The target is the core-binding (CB) domain-containing protein from Hyphomicrobiales.

Target sequence: MNQLATLSIYPAPVLVTAAGERAAYRFLEFFTAQIRNPNTRRAYAEAVGDFCSWMEARGLPSIAAVGSIHIAAYVEELGHTHSAPTVKQRLAAIRMMFN

Starting antibody Fv, with VH and VL each numbered sequentially: VH: QVQLQQSGADLVRPGASVKLSCTASGFGFSFGLIHWVKQRPEQGLEWIGRILLGLGVGKYAPKFQDKATLTADTSSNTAYLQLSSLTSEDTAVYYCGRLAKKSSWGQGTTLTVSS VL: DIVMTQSQKLMSTSVGDRVSITCKASQIVKDASAWYQQKPGQSPKPLIYLTSKRNTGVPDRFTGSGSGTDFTLTINNVQSDDLADYFCLQKGIKLNTFGAGTKLELK

A model of the two together, with the target as the first chain:
Amino acid sequence: MNQLATLSIYPAPVLVTAAGERAAYRFLEFFTAQIRNPNTRRAYAEAVGDFCSWMEARGLPSIAAVGSIHIAAYVEELGHTHSAPTVKQRLAAIRMMFN
Amino acid sequence: QVQLQQSGADLVRPGASVKLSCTASGFGFSFGLIHWVKQRPEQGLEWIGRILLGLGVGKYAPKFQDKATLTADTSSNTAYLQLSSLTSEDTAVYYCGRLAKKSSWGQGTTLTVSS
Amino acid sequence: DIVMTQSQKLMSTSVGDRVSITCKASQIVKDASAWYQQKPGQSPKPLIYLTSKRNTGVPDRFTGSGSGTDFTLTINNVQSDDLADYFCLQKGIKLNTFGAGTKLELK
């Protein structure tokens, strides 16, 4: 659980209390504590990375700027290139970013 | 504001490996994508790949899959580009940057591969 | 994988002119395209994202357009400060690809 140990030493109070960093901390906690299967962890990480690439292309500066319309658009795009089970898995990973 | 500070110029011999660094400062950002771009002298920009800093998940252009390795150290907010089996074709300026609307680019690292 | 072709490597123009720099993709681009400006000794500067949206601080004489395989950066009323290299970029979820660049110089 490398990310959890990293989080415990991070100088959070001064530099990382921005809304985007708070959401990142919550996701890293979930990722390290809840997802034990290495294959599932890798798949979730790839889903998150791909979604961040999509956000970047659309000019979205952080996950705080993401609304339901953006999620619906992304899911529609995924449906063109991925199976329904894969789309559901990727959506589950993305939803964890917003707990 | 995110600022990207890259490691200094490097001169290396063919066949060696090199590890270039790119340190983000300003806000810490765990979901940030750091992109790496190659520019040979008098030539255009080539996208090498990108890494998701907080999770260490990288993607590579096919041309660079066997040449480049992207890593990150979240405790120091530093991304690394490792280039292996260097040849004269690897002589270039290497940029790290964000390809977002609010773009931030490092100053570039000049790598010279010479016998 | 998508190849982005900028067929004109060098374009000569005069101050006040209208210039169109083109970029052609080898496949239909469903993802976003972008444009970057680079001056000698400097890092690239973003101009256009999502095919047609201007970045902050970019003058409105710069416009991006296109769809499918054909993308264009248009510079109206060219200024001497606009003399630079211009790169198109295809931004995908998995891969990104730059064009080889177009140098804009003064006649």

Every structure and outcome here comes from prediction, and none has been measured.

## VH Gly28 and Phe29

Q: With the starting design as the template, what do VH Gly28 to Tyr and VH Phe29 to Ile do?

A: Predicted binding hardly changes, so the template stays. Both original CDR-H1 residues only graze target Glu21. The tyrosine settles against that glutamate, while the isoleucine finds no lasting partner.

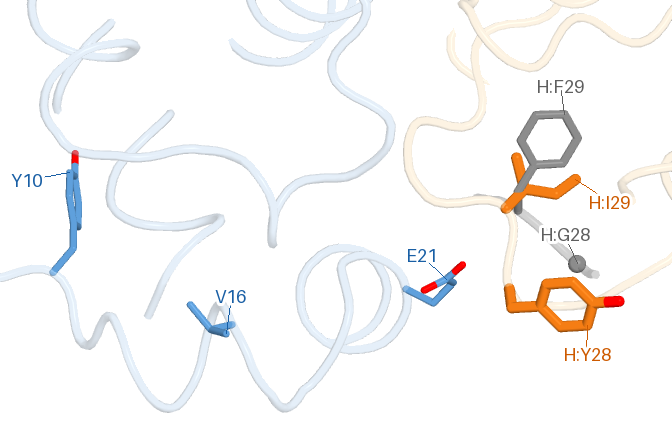
VH Gly28 to Tyr and Phe29 to Ile near target Glu21, with old side chains gray, new ones orange and target residues blue. Dashes in these pictures mark polar contacts in a single prediction; the description keeps to bonds found in a majority of the models.

## VL Ala32

Q: How does VL Ala32 to Ile fare?

A: It ranks level with the template and is not kept. The larger CDR-L1 side chain rests on target Ala57, which the alanine only brushes, but this added nonpolar contact brings no evident benefit.

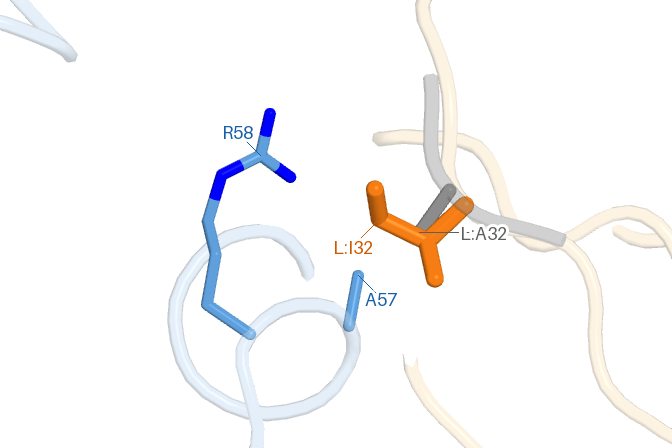
VL Ala32 to Ile beside target Ala57 and Arg58.

## VH Leu52

Q: What follows from VH Leu52 to Trp?

A: The replacement is predicted to diminish binding, so leucine stays. In CDR-H2, leucine sits against target Val48, and tryptophan also reaches Ala45 and Gly49. The binder shifts, taking VH Phe31 off target Ala24 and Phe27 and toward Met55, Leu60 and Ser62. The indole is probably too bulky to fit against this helix in the original orientation.

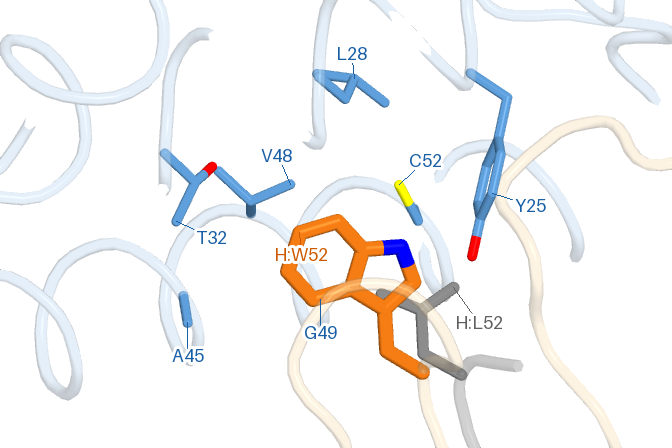
VH Leu52 to Trp with target Ala45, Val48 and Gly49.

## VH Arg50 and VL Tyr49

Q: What about VH Arg50 to Val with VL Tyr49 to His?

A: This variant ranks lower and is dropped. The CDR-H2 arginine forms a salt bridge with target Asp50 and hydrogen bonds to Ser53 and the Gly49 backbone, none of which a valine side chain can supply. The histidine loses the framework tyrosine's contacts with target Arg58 and Gly59, and the binder moves. Either replacement could be responsible.

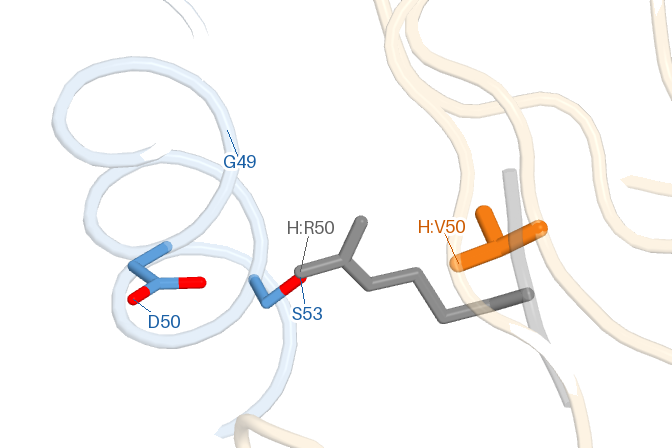
VH Arg50 to Val with target Gly49, Asp50 and Ser53.

## VH Ala100 and VL Asn96

Q: How do VH Ala100 to Pro and VL Asn96 to Tyr compare with the template?

A: The pair is computed to be unfavorable and is discarded. In CDR-H3, proline presses on target Glu56 and Ala57, where alanine only skims Glu56. The CDR-L3 tyrosine adds faint contacts that asparagine lacks. Extra bulk may displace the binder, since VH Phe31 leaves target Ala24 and Phe27, and VH Leu55 leaves target Phe31.

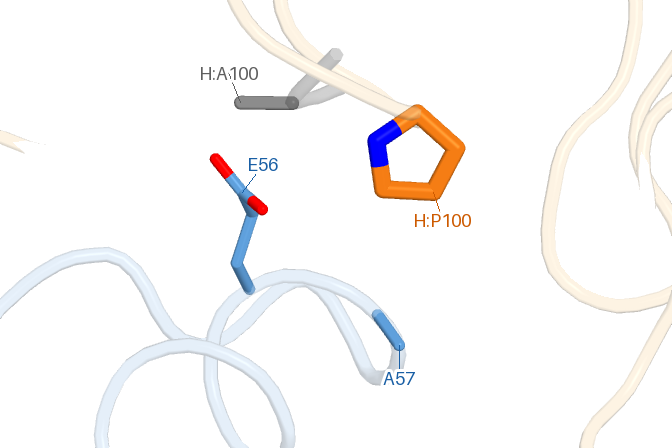
VH Ala100 to Pro near target Glu56 and Ala57, with the old binder laid onto the new pose.

## VH Gly26 and Gly28

Q: What happens when VH Gly26 to Leu accompanies VH Gly28 to Tyr?

A: The predicted effect is neutral, and both glycines remain. VH position 26 stays clear of the target, while the tyrosine lies against target Ala18 and Glu21. Contacts lost elsewhere, including VH Phe31 with target Phe27, may offset that addition.

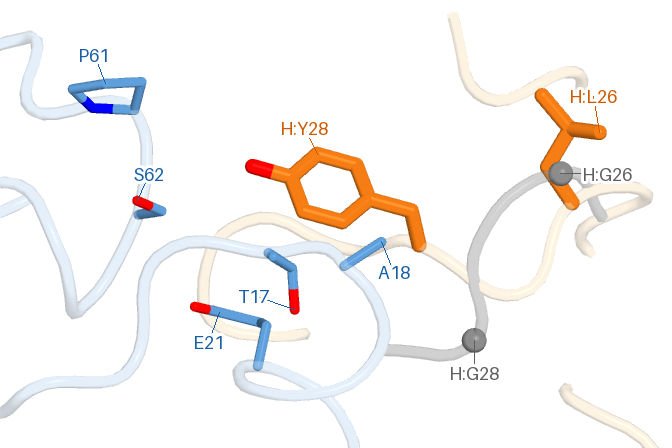
VH Gly26 to Leu and Gly28 to Tyr with target Ala18 and Glu21, the old binder overlaid on the new pose.

## VL Tyr49

Q: What does VL Tyr49 to His do alone?

A: The ranking is essentially unchanged, and the template stands. Contact with target Arg58 and Gly59 again disappears. VL Lys91 also loses its salt bridge to target Glu56, while VL Asp31 gains one to target Arg58. Since histidine is tolerated, the earlier paired loss probably comes from removing VH Arg50.

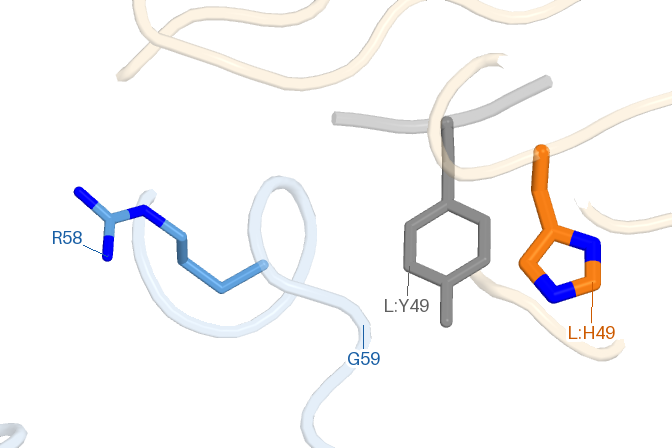
VL Tyr49 to His beside target Arg58 and Gly59.

## VL Ile93

Q: What is the effect of VL Ile93 to Phe?

A: There is no clear predicted gain or loss, so isoleucine stays. Both CDR-L3 side chains lie against target Trp54 and Tyr74, and the ring also reaches Leu78. The binder shifts, losing this position's backbone hydrogen bond to target Ser53 and the salt bridge from VL Lys94 to target Asp50. This aromatic patch seems to accept either hydrophobic residue.

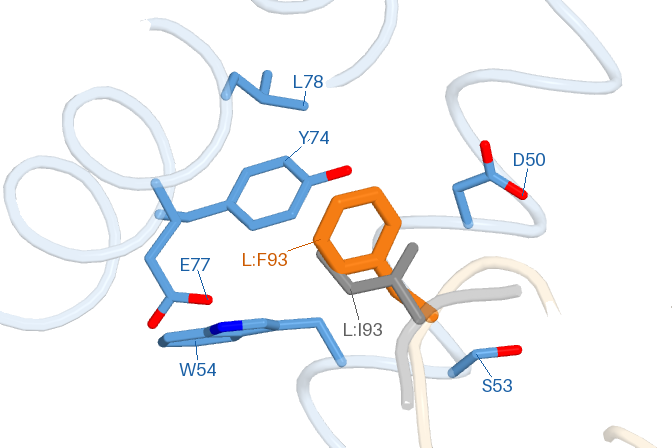
VL Ile93 to Phe with target Trp54, Tyr74 and Leu78.

## VH Gly26 and Lys59

Q: Where do VH Gly26 to Tyr and VH Lys59 to Glu lead?

A: They bring a large predicted loss and are rejected. The variant cannot be placed reliably on the target. In the template, VH Gly26 has no stable contact, whereas VH Lys59 in CDR-H2 forms a salt bridge with target Asp50. Turning that attraction into repulsion is the likelier cause, though neither replacement is tested alone.

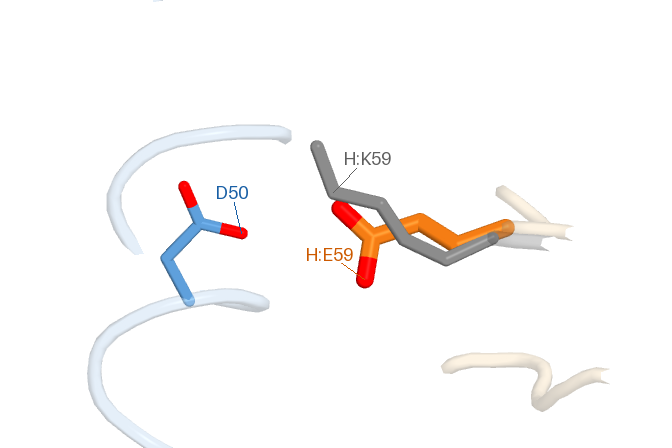
VH Lys59 to Glu near target Asp50, with the variant laid onto the template's pose.

## VH Ser30

Q: How does VH Ser30 to Pro turn out?

A: It is predicted to boost binding, and this variant becomes the template. Serine lightly touches target Glu21 and Leu28, whereas proline nestles against Ala24. Its nonpolar ring plausibly suits that helix surface and may also stiffen CDR-H1.

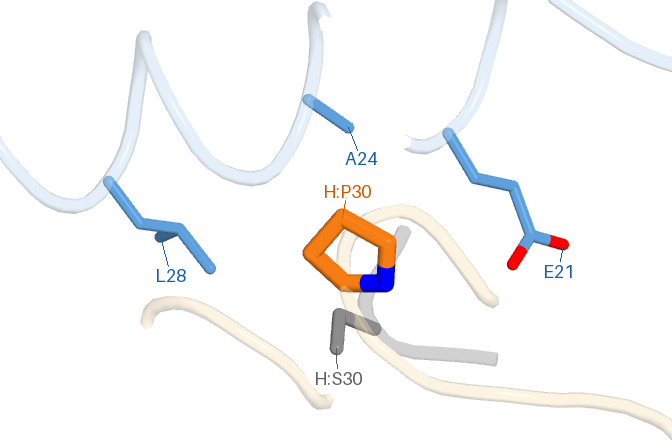
VH Ser30 to Pro with target Glu21, Ala24 and Leu28.

## VH Gly54 and Lys102

Q: What comes of VH Gly54 to Val with VH Lys102 to Phe?

A: The variant ranks higher, and both replacements join the template. In CDR-H2, valine meets target Ala24 and Phe27, where glycine only grazes Leu28. In CDR-H3, phenylalanine covers target loop residues Gly59 and Pro61, where lysine has no steady partner. VH Lys59 gains a salt bridge to target Glu46, although VH Arg50 loses hydrogen bonds. Added nonpolar burial probably helps, but the credit cannot be divided.

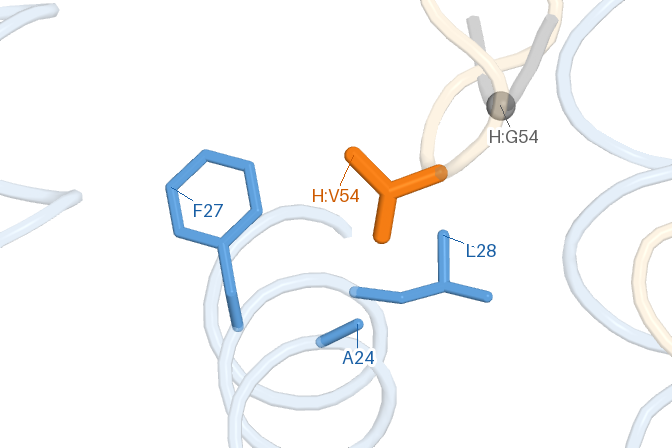
VH Gly54 to Val with target Ala24, Phe27 and Leu28.

## VH Phe31 and Leu52

Q: What do VH Phe31 to Asp and VH Leu52 to Asn do together?

A: The predicted effect is strongly negative, and neither is kept. No dependable bound arrangement emerges. In the template, the phenylalanine sits among target Phe27, Cys52, Ile63 and Met97, and the leucine rests on Val48 and Cys52. Charged or polar groups would probably give up water here without finding compensating partners.

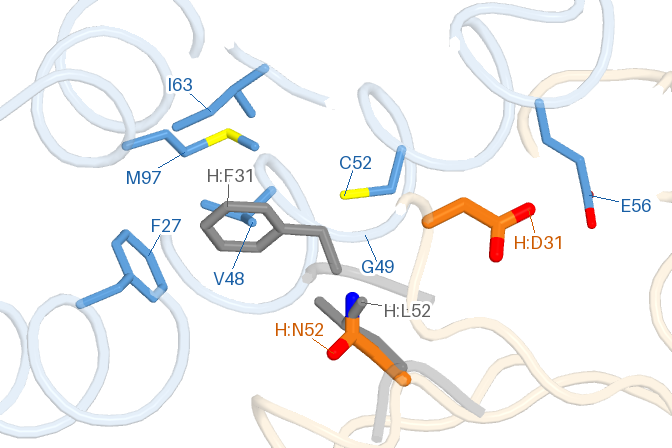
VH Phe31 to Asp and Leu52 to Asn near target Phe27, Val48 and Ile63, with the variant laid onto the template's pose.

## VL Leu50 and Gly92

Q: How about VL Leu50 to Arg with VL Gly92 to Ala?

A: The pair ranks about the same and is left out. In CDR-L2, arginine keeps leucine's contact with target Arg58 but brings like charges together. In CDR-L3, alanine loses glycine's backbone hydrogen bond to target Ser53. The contacts do not readily explain why this is tolerated.

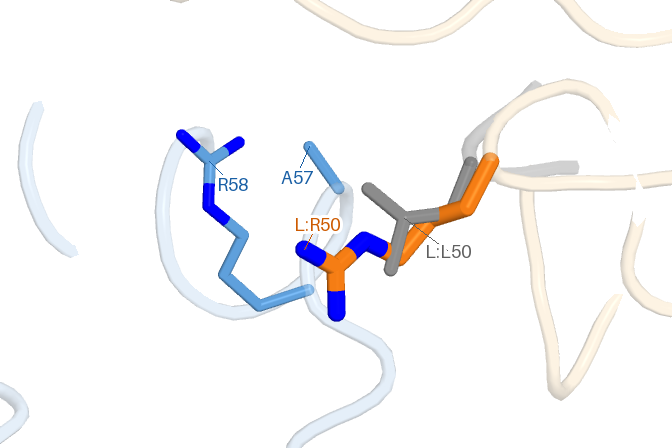
VL Leu50 to Arg beside target Ala57 and Arg58.

## VH Leu52 and VL Ile93

Q: What results from VH Leu52 to Met and VL Ile93 to Leu?

A: The result is a predicted loss, so the template holds. Methionine keeps target Val48 but trades Cys52 for Gly49. The new VL leucine retains target Trp54 and the Ser53 hydrogen bond but loses Asp50 and Glu77. Both replacements stay hydrophobic, which suggests that shape matters at one or both sites.

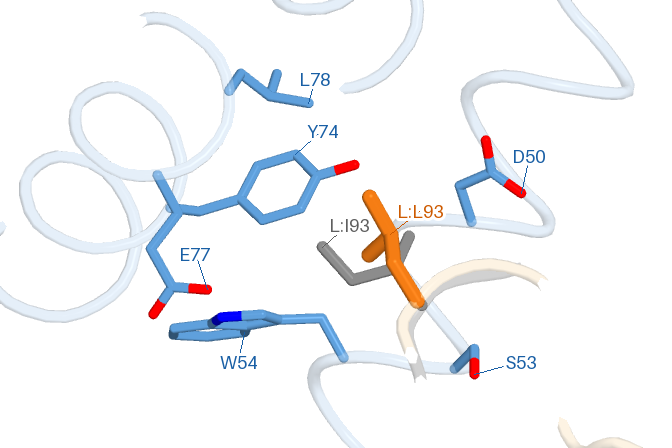
VL Ile93 to Leu with target Asp50, Trp54 and Glu77.

## VH Gly28 and Phe29 again

Q: How do VH Gly28 to Thr and VH Phe29 to Asp fare?

A: They are computed to be favorable, and both are kept. Threonine brushes target Gly20, where glycine makes no lasting contact. Phenylalanine only skims target Pro61, but aspartate lies against Ser62 and hydrogen bonds to the Ile63 backbone. VH Arg50 also regains its bond to target Ser53. A short polar side chain may suit this backbone, though its contribution is not isolated.

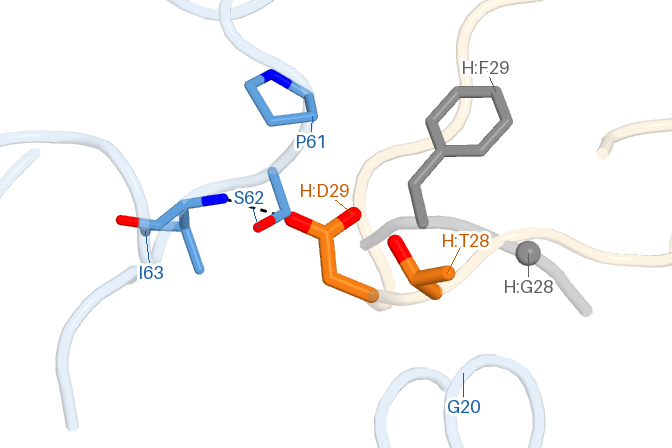
VH Gly28 to Thr and Phe29 to Asp with target Gly20, Ser62 and Ile63, the old binder overlaid on the new pose.

## The resulting design

The best design ranks far higher than the start and has a confidently modelled interface. It carries VH Thr28, Asp29, Pro30, Val54 and Phe102, with VL unchanged.

Final sequence: VH: QVQLQQSGADLVRPGASVKLSCTASGFTDPFGLIHWVKQRPEQGLEWIGRILLVLGVGKYAPKFQDKATLTADTSSNTAYLQLSSLTSEDTAVYYCGRLAKFSSWGQGTTLTVSS VL: DIVMTQSQKLMSTSVGDRVSITCKASQIVKDASAWYQQKPGQSPKPLIYLTSKRNTGVPDRFTGSGSGTDFTLTINNVQSDDLADYFCLQKGIKLNTFGAGTKLELK

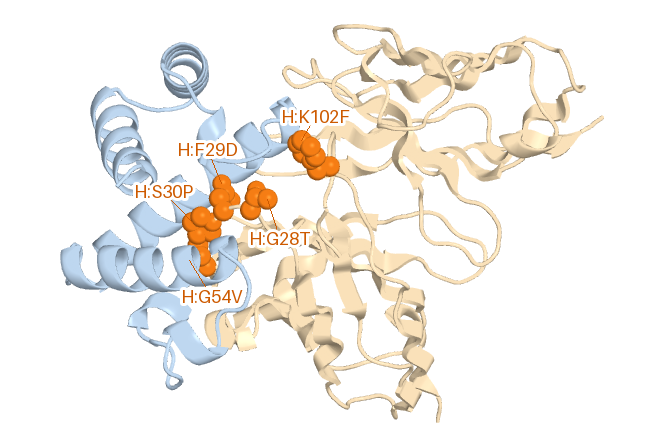
The final complex, with the target pale blue, the binder pale orange and changed side chains as orange spheres.

The predictions favor a hydrophobic center, with VH Phe31, Leu52, Val54 and Leu55 covering the target surface around Phe27, Val48 and Cys52, and VH Pro30 against target Ala24. Beside it, they favor positive charges at VH Arg50 and Lys59, facing the target's acidic Asp50 and Glu46. VH His35 and VL Lys91 meet target Glu56, while VL position 93 accepts isoleucine or phenylalanine against target Trp54 and Tyr74. Along target Gly59 to Ile63, an aromatic ring at VH position 102 and a hydrogen bond acceptor at VH position 29 each belong to a favorable pair.

The predictions argue against polar residues in the hydrophobic center, tryptophan at VH position 52, and removing or reversing the VH charges facing target Asp50. Extra bulk at the rim, such as VH Tyr28 or VL Ile32, adds contact without a predicted gain.